A histidine stands out in the binding site of this tyrosine-type recombinase/integrase from Bilophila wadsworthia, meeting two tyrosines and a leucine of a 68-residue minibinder. All structures and binding outcomes here are computed, not measured.

Target sequence: MAIRIRSGSRKKRYEVYWNNPFTGKRQSLYFSTEPEAEKEDALIKYRLKYEREWFVPESDDGATRKDKVNEPLESVYYMYLKERQFSKKSLHWQLTSMKVALSVFGNVPIGEITKQHIEKIKTFLSETGIKGTTVRGRLSVLRTVLRWAYRNGYLTRVPDMPEMPPADYEHIVPPTVEELERILAVSPPHLQRVIILGSQLGVRVGPSELFRLTWQDVDLARRVVRVPNAQKGAKTSWREVPIRNSLHAVFSEWKRIDLESGATFVVNWKGKPVQNVKTAWRTALEKAGVRRMRRYDLRHAFATEGMAVGIDPGTMASLMGHSSPLMLMKHYQHVMTKQKVAAVESLPHVDFAASLLKGNVTECVQRHVSKGKGATDKL

Starting binder: DLDADESPEEEDHYLAQYFAQRLNANPDFRQFLDDHPEVNEDDPLEIVAAFMQFAAENGPEQFVEAFQ

The two are predicted to dock like this:
């Protein structure tokens, strides 16, 4: 994708072009000035990274047809994806779920989908050996699309869902401080660093972020850590995370030890970078006598504490590398602010400047009584 | 092929499930969801979005309480 200057004497000589990520086809917009083109190029690049659903094809027949029940499943899926503002982070999940349905019973008219078609998906997924929670998730996506189709006139009724497989996961419970202290007490030094940083920095606990930290990323004078952003399409390659006083002291001691040994990476085993800690983690849990938990639960503990003390979701998103639930919360807060501005602008207008210049205020006020209820926002 | 341990997308989905779990524990929010049958309660991100509306109507302390 880029900006190109078209040859000749055309009025709109600046072309912004890109490849649609779903169709592979080249798309273009044309502008008269370079600043207009640069603005649009930046917007397209942003949407390719953060709003990929914008590029999902629309139905060519934007006009409503009475034969909506004959619309093919794939087309209805695309319409659903196009209307979901918050589906971009789950778009791969949505598209994969669509591809499973298409592979099992084909691109049939939406109105022909029955409980038996949905049973075939359940059977197919269960026979591939995936978790019951994943099977539930795939079926739930399809149910959501079918409910959307019903609400939008593509179905006259929602097909019955088959019996969902049982949830085969435990409830997610972040580690308590007592549990962390017990695990730390039996952990080797590199795992101690993982536990402390995973619970204190809100970083992704593994090779995507935490294991990539070097001592060049740790600025003890400024009390910040530069954490690499693992989220695909992140606007910046890293983020700054502040270091509290107690963690600063710990970093200082670790740096002293590691400089003496020549270690470059903050999480290291005998000076060498670590690729995973799965065995050390499992062993530490066993020795500590604590329940099973995943290393990702360290990051959940950070999120829980931050939310519990009232840290703004936008601030939490910035600290945690723009994790999808926090980014959704941040986005929704921004939309709510825009709705407040729009609601105020929709009130009956009184031109105070014109009224003050003429001195005839009272007549302007009385004509705008009927819009006093305020906007009701729907999900 | 990949164990989900290394995927940022799967880690973020797991975080969304956790958030939805915490938010669903609030009985006032459960009542709000009963009044909004259009919300897909099996989608953790739809739960989070619905809670944003709930908190906008009931005050930001709802977020703090959900995680205490």
């Amino acid at each position: 994708m880029a900006i190109r200057i078209r040859s000749g004497s055309r009025k709109k000589r600046y072309e912004v072009y890109w490849n649609n990520p779903f169709t592979g086809k080249r798309q273009s917009l044309y502008f008269s000035t370079e600043p207009e083109a640069e603005k649009e190029d930046a917007l397209i690049k942003y949407r390719l990274k953060y709003e990929r659903e914008w590029f999902v094809p629309e139905s060519d027949d934007g006009a409503t047809r009475k034969d909506k029940v004959n619309e093919p499943l794939e087309s209805v899926y695309y319409m659903y994806l196009k209307e979901r503002q918050f589906s971009k982070k789950s778009l791969h999940w949505q598209l994969t779920s669509m591809k499973v349905a298409l592979s099992v019973f084909g691109n049939v008219p939406i109105g022909e989908i029955t409980k038996q078609h949905i049973e075939k998906i359940k059977t197919f997924l269960s026979e591939t050996g995936i978790k019951g929670t994943t099977v539930r998730g795939r079926l739930s996506v399809l149910r959501t699309v079918l409910r959307w189709a019903y609400r939008n006139g593509y179905l006259t009724r929602v097909p019955d869902m088959p019996e969902m497989p049982p949830a085969d996961y435990e409830h997610i419970v972040p580690p308590t401080v007592e549990e962390l202290e017990r695990i730390l007490a039996v952990s080797p030094p590199h795992l101690q660093r993982v536990i402390i940083l995973g619970s204190q920095l809100g970083v992704r606990v593994g090779p995507s972020e935490l294991f990539r930290l070097t001592w060049q990323d740790v600025d003890l004078a400024r009390r910040v850590v530069r954490v690499p952003n693992a989220q695909k399409g992140a606007k910046t390659s890293w983020r700054e995370v502040p270091i509290r006083n107690s963690l600063h002291a710990v970093f200082s001691e670790w740096k002293r030890i590691d400089l003496e040994s020549g270690a470059t990476f903050v999480v290291n085993w005998k000076g060498k970078p670590v690729q995973n800690v799965k065995t050390a983690w499992r062993t530490a849990l066993e020795k500590a006598g604590v329940r099973r938990m995943r290393r990702y639960d360290l990051r959940h503990a950070f999120a829980t504490e931050g939310m519990a003390v009232g840290i703004d979701p936008g601030t939490m998103a910035s600290l945690m590398g723009h994790s999808s639930p926090l980014m959704l919360m941040k986005h929704y807060q921004h939309v709510m602010t825009k709705q407040k501005v729009a609601a105020v602008e929709s009130l009956p207008h009184v031109d105070f400047a014109a009224s003050l210049l003429k001195g005839n205020v009272t007549e302007c006020v009385q004509r705008h009584v009927s819009k006093g209820k305020g906007a009701t926002d729907k999900l | 092929d990949l164990d989900a341990d290394e995927s940022p997308e799967e880690e973020d989905h797991y975080l969304a499930q956790y958030f939805a779990q915490r938010l669903n524990a609030n009985p006032d929010f459960r009542q709000f969801l009963d009044d909004h049958p259009e919300v897909n309660e099996d989608d953790p991100l739809e739960i989070v979005a619905a809670f944003m509306q709930f908190a906008a109507e009931n005050g930001p302390e709802q977020f703090v309480e959900a995680f205490q």

Each round mutates the template, meaning the best design so far.

## Round 1: Ala49 and Phe67

Problem: Would one expect mutating binder Ala49 to Leu and Phe67 to Tyr to weaken binding?

Solution: Yes, far weaker binding is predicted. In the template, Ala49 in helix 3 grazes target Leu328 and Tyr332, while Phe67 in helix 4 rests against target Thr304, Met307 and Ala308. The variant cannot be placed reliably, and neither mutation can be blamed alone. Both are dropped.

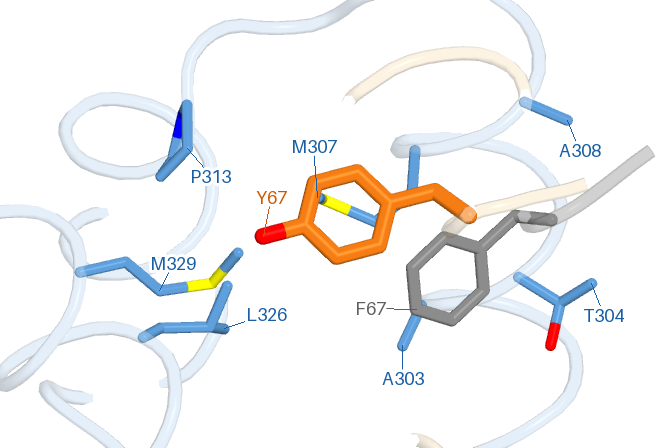
Phe67 to Tyr is overlaid on the template's pose near target Thr304, Met307 and Ala308, with the old side chain gray, the new orange and target residues blue. In every panel, a dashed line is a polar contact in that particular model; only those that persist from model to model count as bonds in the text.

## Round 2: Tyr18 and Gln53

Problem: Briefly, what do binder mutations Tyr18 to Gln and Gln53 to Glu do to binding?

Solution: They severely impair predicted binding and are discarded. Tyr18 in helix 1 contacts target Ile172, Pro174 and His300 and hydrogen-bonds to Thr304, whereas Gln53 in helix 3 only brushes target Tyr332. Losing the ring seems the likelier cause, but the paired mutations and an uncertain pose leave this open.

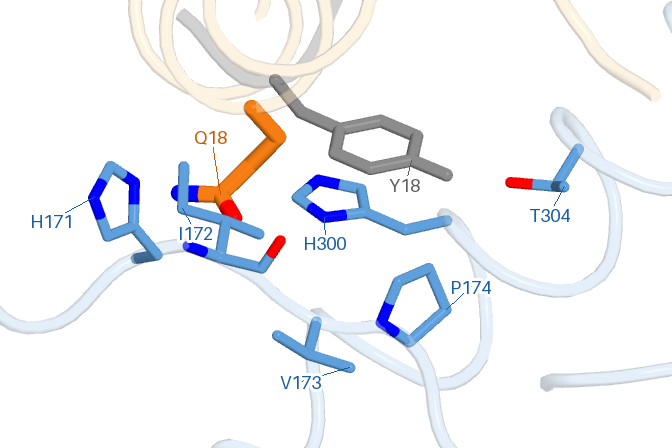
Tyr18 to Gln is overlaid on the template's pose near target Ile172, Pro174, His300 and Thr304.

## Round 3: Leu15

Problem: Could Leu15 to Val give the binder a tighter hold?

Solution: No, the modelled hold is much looser, so leucine stays. From helix 1, it nestles against target His300 and Pro325. No dependable pose emerges for valine, which may be too short and generally suits helices less well.

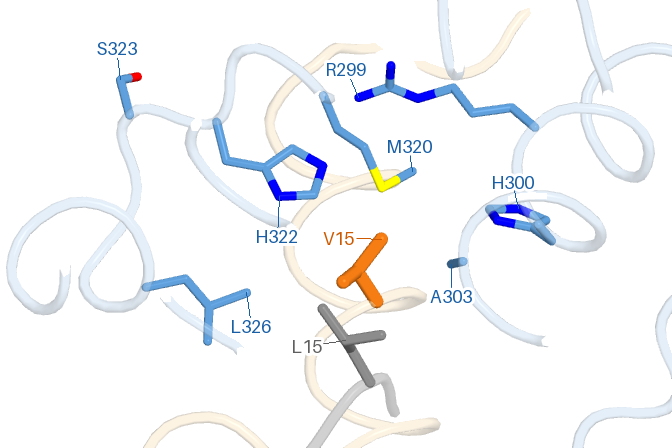
Leu15 to Val appears beside target Arg299, His300 and Met320.

## Round 4: Glu38

Problem: Judge the binder's Glu38 to Lys variant: does binding drop?

Solution: No, predicted binding holds about steady, and the template stands. This loop glutamate has no lasting target contact, while lysine makes a backbone hydrogen bond with target Arg84. The pose shifts and binder Ala56 meets target Met336, but binder Asp3 loses its salt bridge to target Lys278, perhaps cancelling the gains.

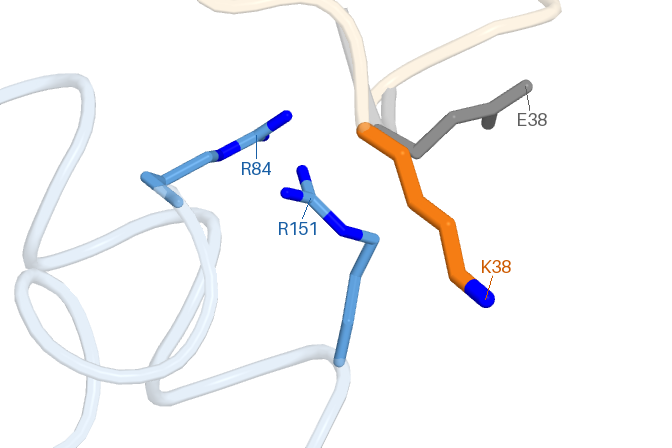
Glu38 to Lys appears near target Arg84 and Arg151, with the template overlaid on the new pose.

## Round 5: Asp3 and Phe67

Problem: Classify binding after binder mutations Asp3 to Leu and Phe67 to Tyr as increased, decreased or unchanged.

Solution: Greatly decreased, by prediction, so neither is kept. Leucine cannot reproduce the loop aspartate's salt bridge to target Lys278, and the variant has no trustworthy pose. Tyr67 is suspect because it recurs from round 1, but neither round isolates it.

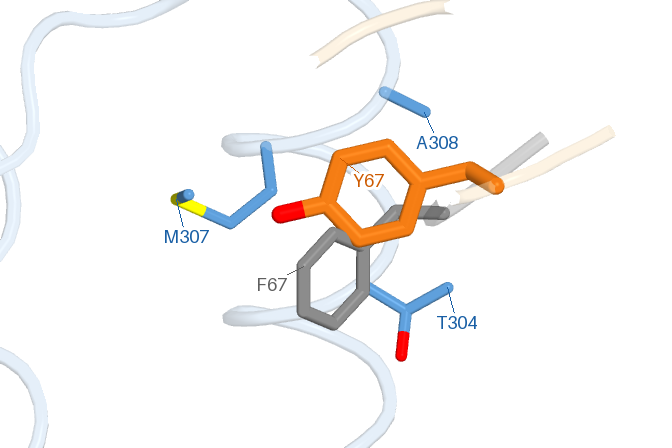
Phe67 to Tyr is overlaid on the template's pose beside target Thr304, Met307 and Ala308.

## Round 6: Phe67

Problem: Would one expect the binder's Phe67 to Ser variant to bind less well than the template?

Solution: Yes, weaker binding is expected, and phenylalanine stays. The new pose is uncertain, but small, polar serine probably cannot cover target Thr304, Met307 and Ala308 as the ring does.

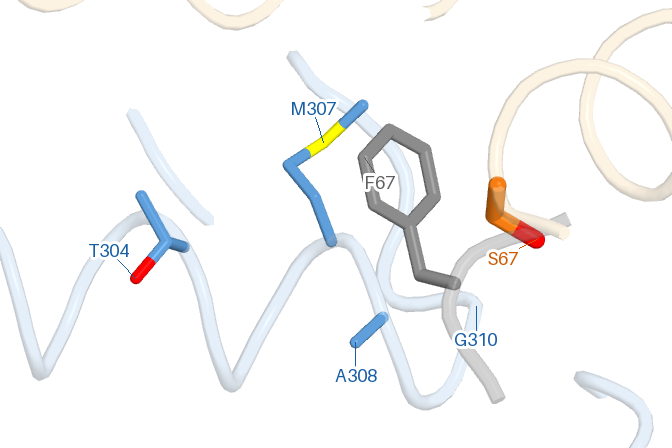
Phe67 to Ser appears with target Thr304, Met307, Ala308 and Gly310.

## Round 7: Phe67 again

Problem: In brief, how does binder Phe67 to Glu affect binding?

Solution: It sharply impairs computed binding and is set aside. No reliable pose results. Glutamate removes the ring and brings charge to a largely nonpolar patch, which may explain why it fares worse than serine.

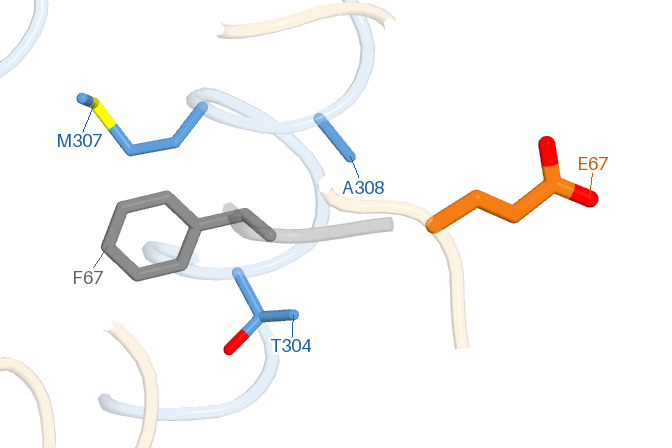
Phe67 to Glu is overlaid on the template's pose near target Thr304, Met307 and Ala308.

## Round 8: Ala49

Problem: Could Ala49 to Gly tighten the binder's hold?

Solution: No, the predicted hold stays similar, and alanine remains. Both residues only skim target Leu328 and Tyr332, suggesting that the methyl group contributes little. Binder Asp3 loses its salt bridge to target Lys278 without evident cost.

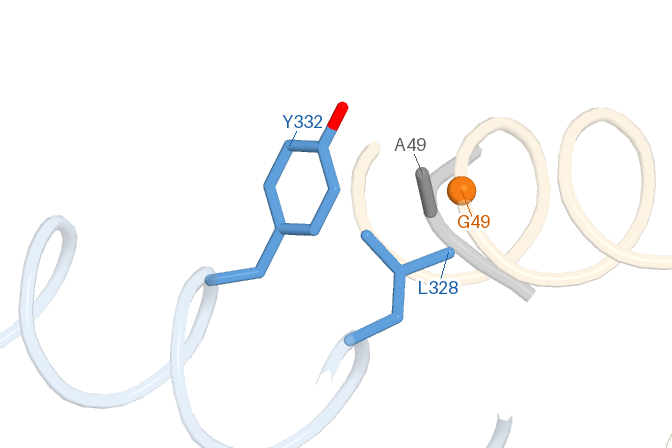
Ala49 to Gly appears beside target Leu328 and Tyr332.

## Round 9: Asp42

Problem: Judge the binder's Asp42 to Glu variant: does binding fall?

Solution: No, modelled binding stays roughly level, leaving the template unchanged. The loop aspartate lacks a steady partner, whereas the longer glutamate reaches target Trp93 and hydrogen-bonds to Thr134. Binder Leu2 also meets target Arg292. Losses may offset this, as binder Asp3 and Phe19 part from target Lys278 and Pro325, respectively.

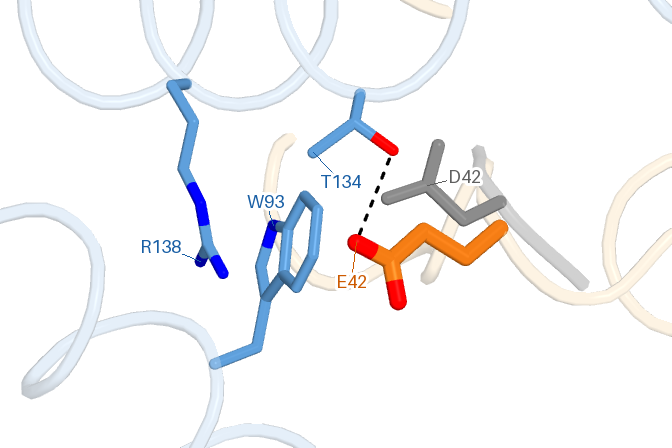
Asp42 to Glu appears near target Trp93 and Thr134, with the template overlaid on the new pose.

## Round 10: Phe19 and Leu45

Problem: Classify binding after binder mutations Phe19 to Tyr and Leu45 to Phe as increased, decreased or unchanged.

Solution: Steeply decreased in the prediction, so both are dropped. Phe19 in helix 1 lies against target Ala303, Pro325, Leu326 and Met329, and Leu45 in helix 3 against target Pro325 and Leu328. The variant's placement is unresolved; this nonpolar surface may tolerate the hydroxyl poorly, or the extra bulk, or both.

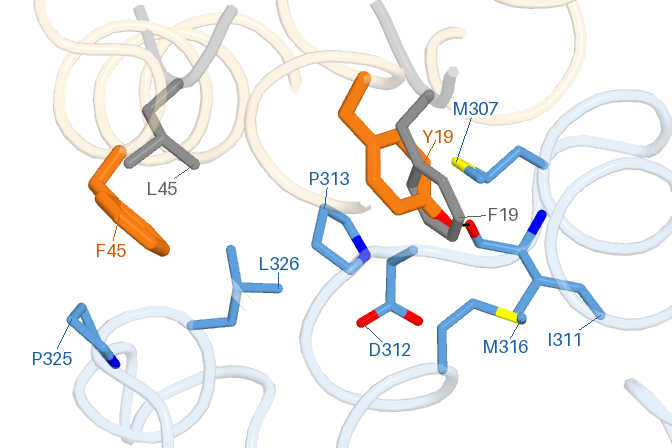
Phe19 to Tyr and Leu45 to Phe appear with target Met307, Pro325 and Leu326.

## Round 11: Glu11

Problem: Would one anticipate weaker binding from binder Glu11 to Gln?

Solution: No, far better binding is predicted, and this becomes the template. Both residues lean from helix 1 onto target Arg204 and Tyr296, but glutamine trades a salt bridge with target Arg299 for a hydrogen bond to the backbone of Val205. Its amide can donate hydrogen bonds, unlike a carboxylate, which may explain the gain. Binder Leu2 also gains target Arg292 and Arg294, while binder Asp3 switches from target Lys278 to Arg282.

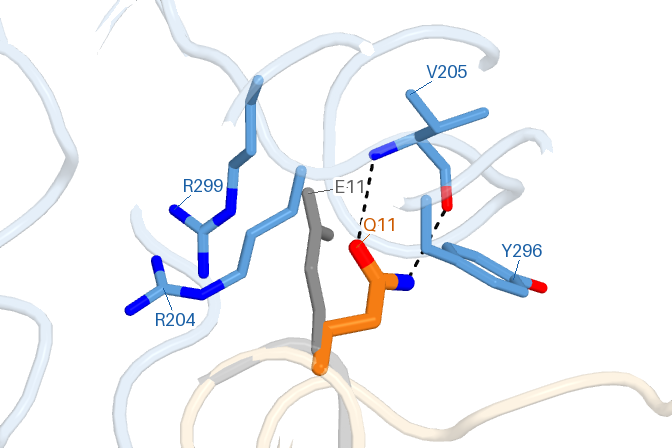
Glu11 to Gln appears among target Arg204, Val205, Tyr296 and Arg299, with the earlier binder overlaid on the new pose.

## Round 12: Glu6

Problem: Briefly, what does binder Glu6 to Leu do to binding?

Solution: It improves predicted binding and joins Gln11 in the template. This loop position gives up packing and a salt bridge with target Arg294 but keeps its packing and backbone hydrogen bond with Tyr296. Nonpolar leucine may suit that aromatic neighbour better. Elsewhere, binder Asp42 gains a hydrogen bond to target Thr133, and binder Ala49 leaves target Leu328.

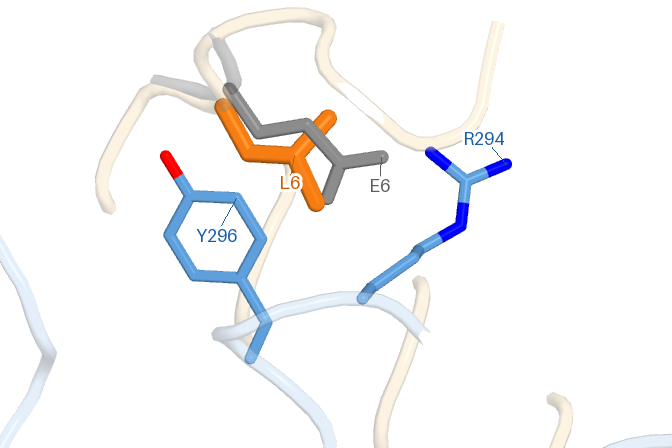
Glu6 to Leu appears beside target Arg294 and Tyr296.

## Round 13: Leu23 and Met52

Problem: Could Leu23 to Phe and Met52 to Ala give the binder a tighter hold?

Solution: Yes, the computed hold is tighter, and both are kept. Leu23 in helix 1 has no steady target contact, but phenylalanine reaches target Met329. In helix 3, shortening Met52 releases that same methionine while retaining target Tyr332. The pose shifts: binder Val48 gains target Pro325, while binder Phe19 and Asn24 lose target Met307 and Tyr169, respectively. The ring may fill vacated space, though neither mutation can be credited alone.

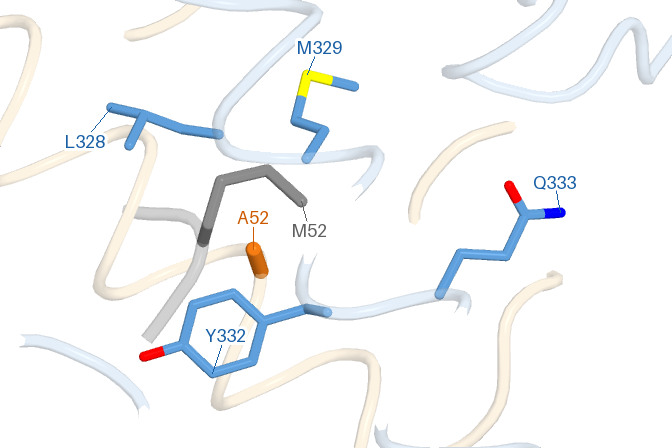
Met52 to Ala appears with target Leu328, Met329, Tyr332 and Gln333.

## What the target wants

The best design carries Glu11 to Gln, Glu6 to Leu, Leu23 to Phe and Met52 to Ala, and is predicted to bind far better than the start.

Final binder: DLDADLSPEEQDHYLAQYFAQRFNANPDFRQFLDDHPEVNEDDPLEIVAAFAQFAAENGPEQFVEAFQ

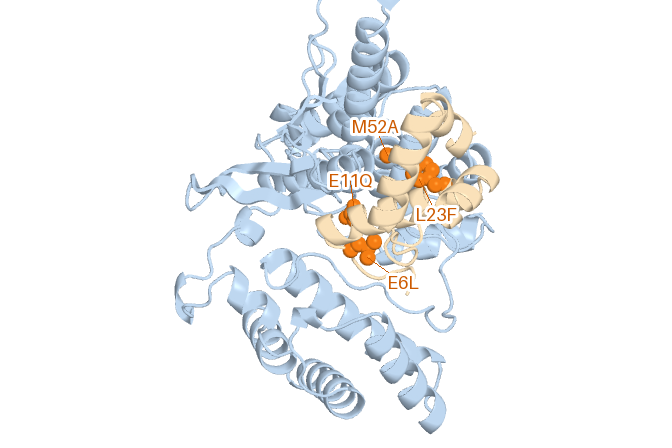
The final complex shows the target in pale blue, the binder in pale orange and the mutated side chains as orange spheres.

The predictions favor an interface carried by binder Leu15 and Tyr18 around target His300, with binder Phe19 and Phe67 covering nearby nonpolar surface. Evidence is most direct for Leu15 and Phe67, each mutated alone. The models also prefer a neutral amide at binder position 11, leucine at 6, and phenylalanine at 23 paired with alanine at 52.

They argue against shortening Leu15, making position 67 small and polar or acidic and, less certainly, adding hydroxyls to Phe19 or Phe67. New contacts from binder loop positions 38 and 42 bring no clear predicted benefit, and even on this arginine-rich target, a salt bridge is not always worth keeping.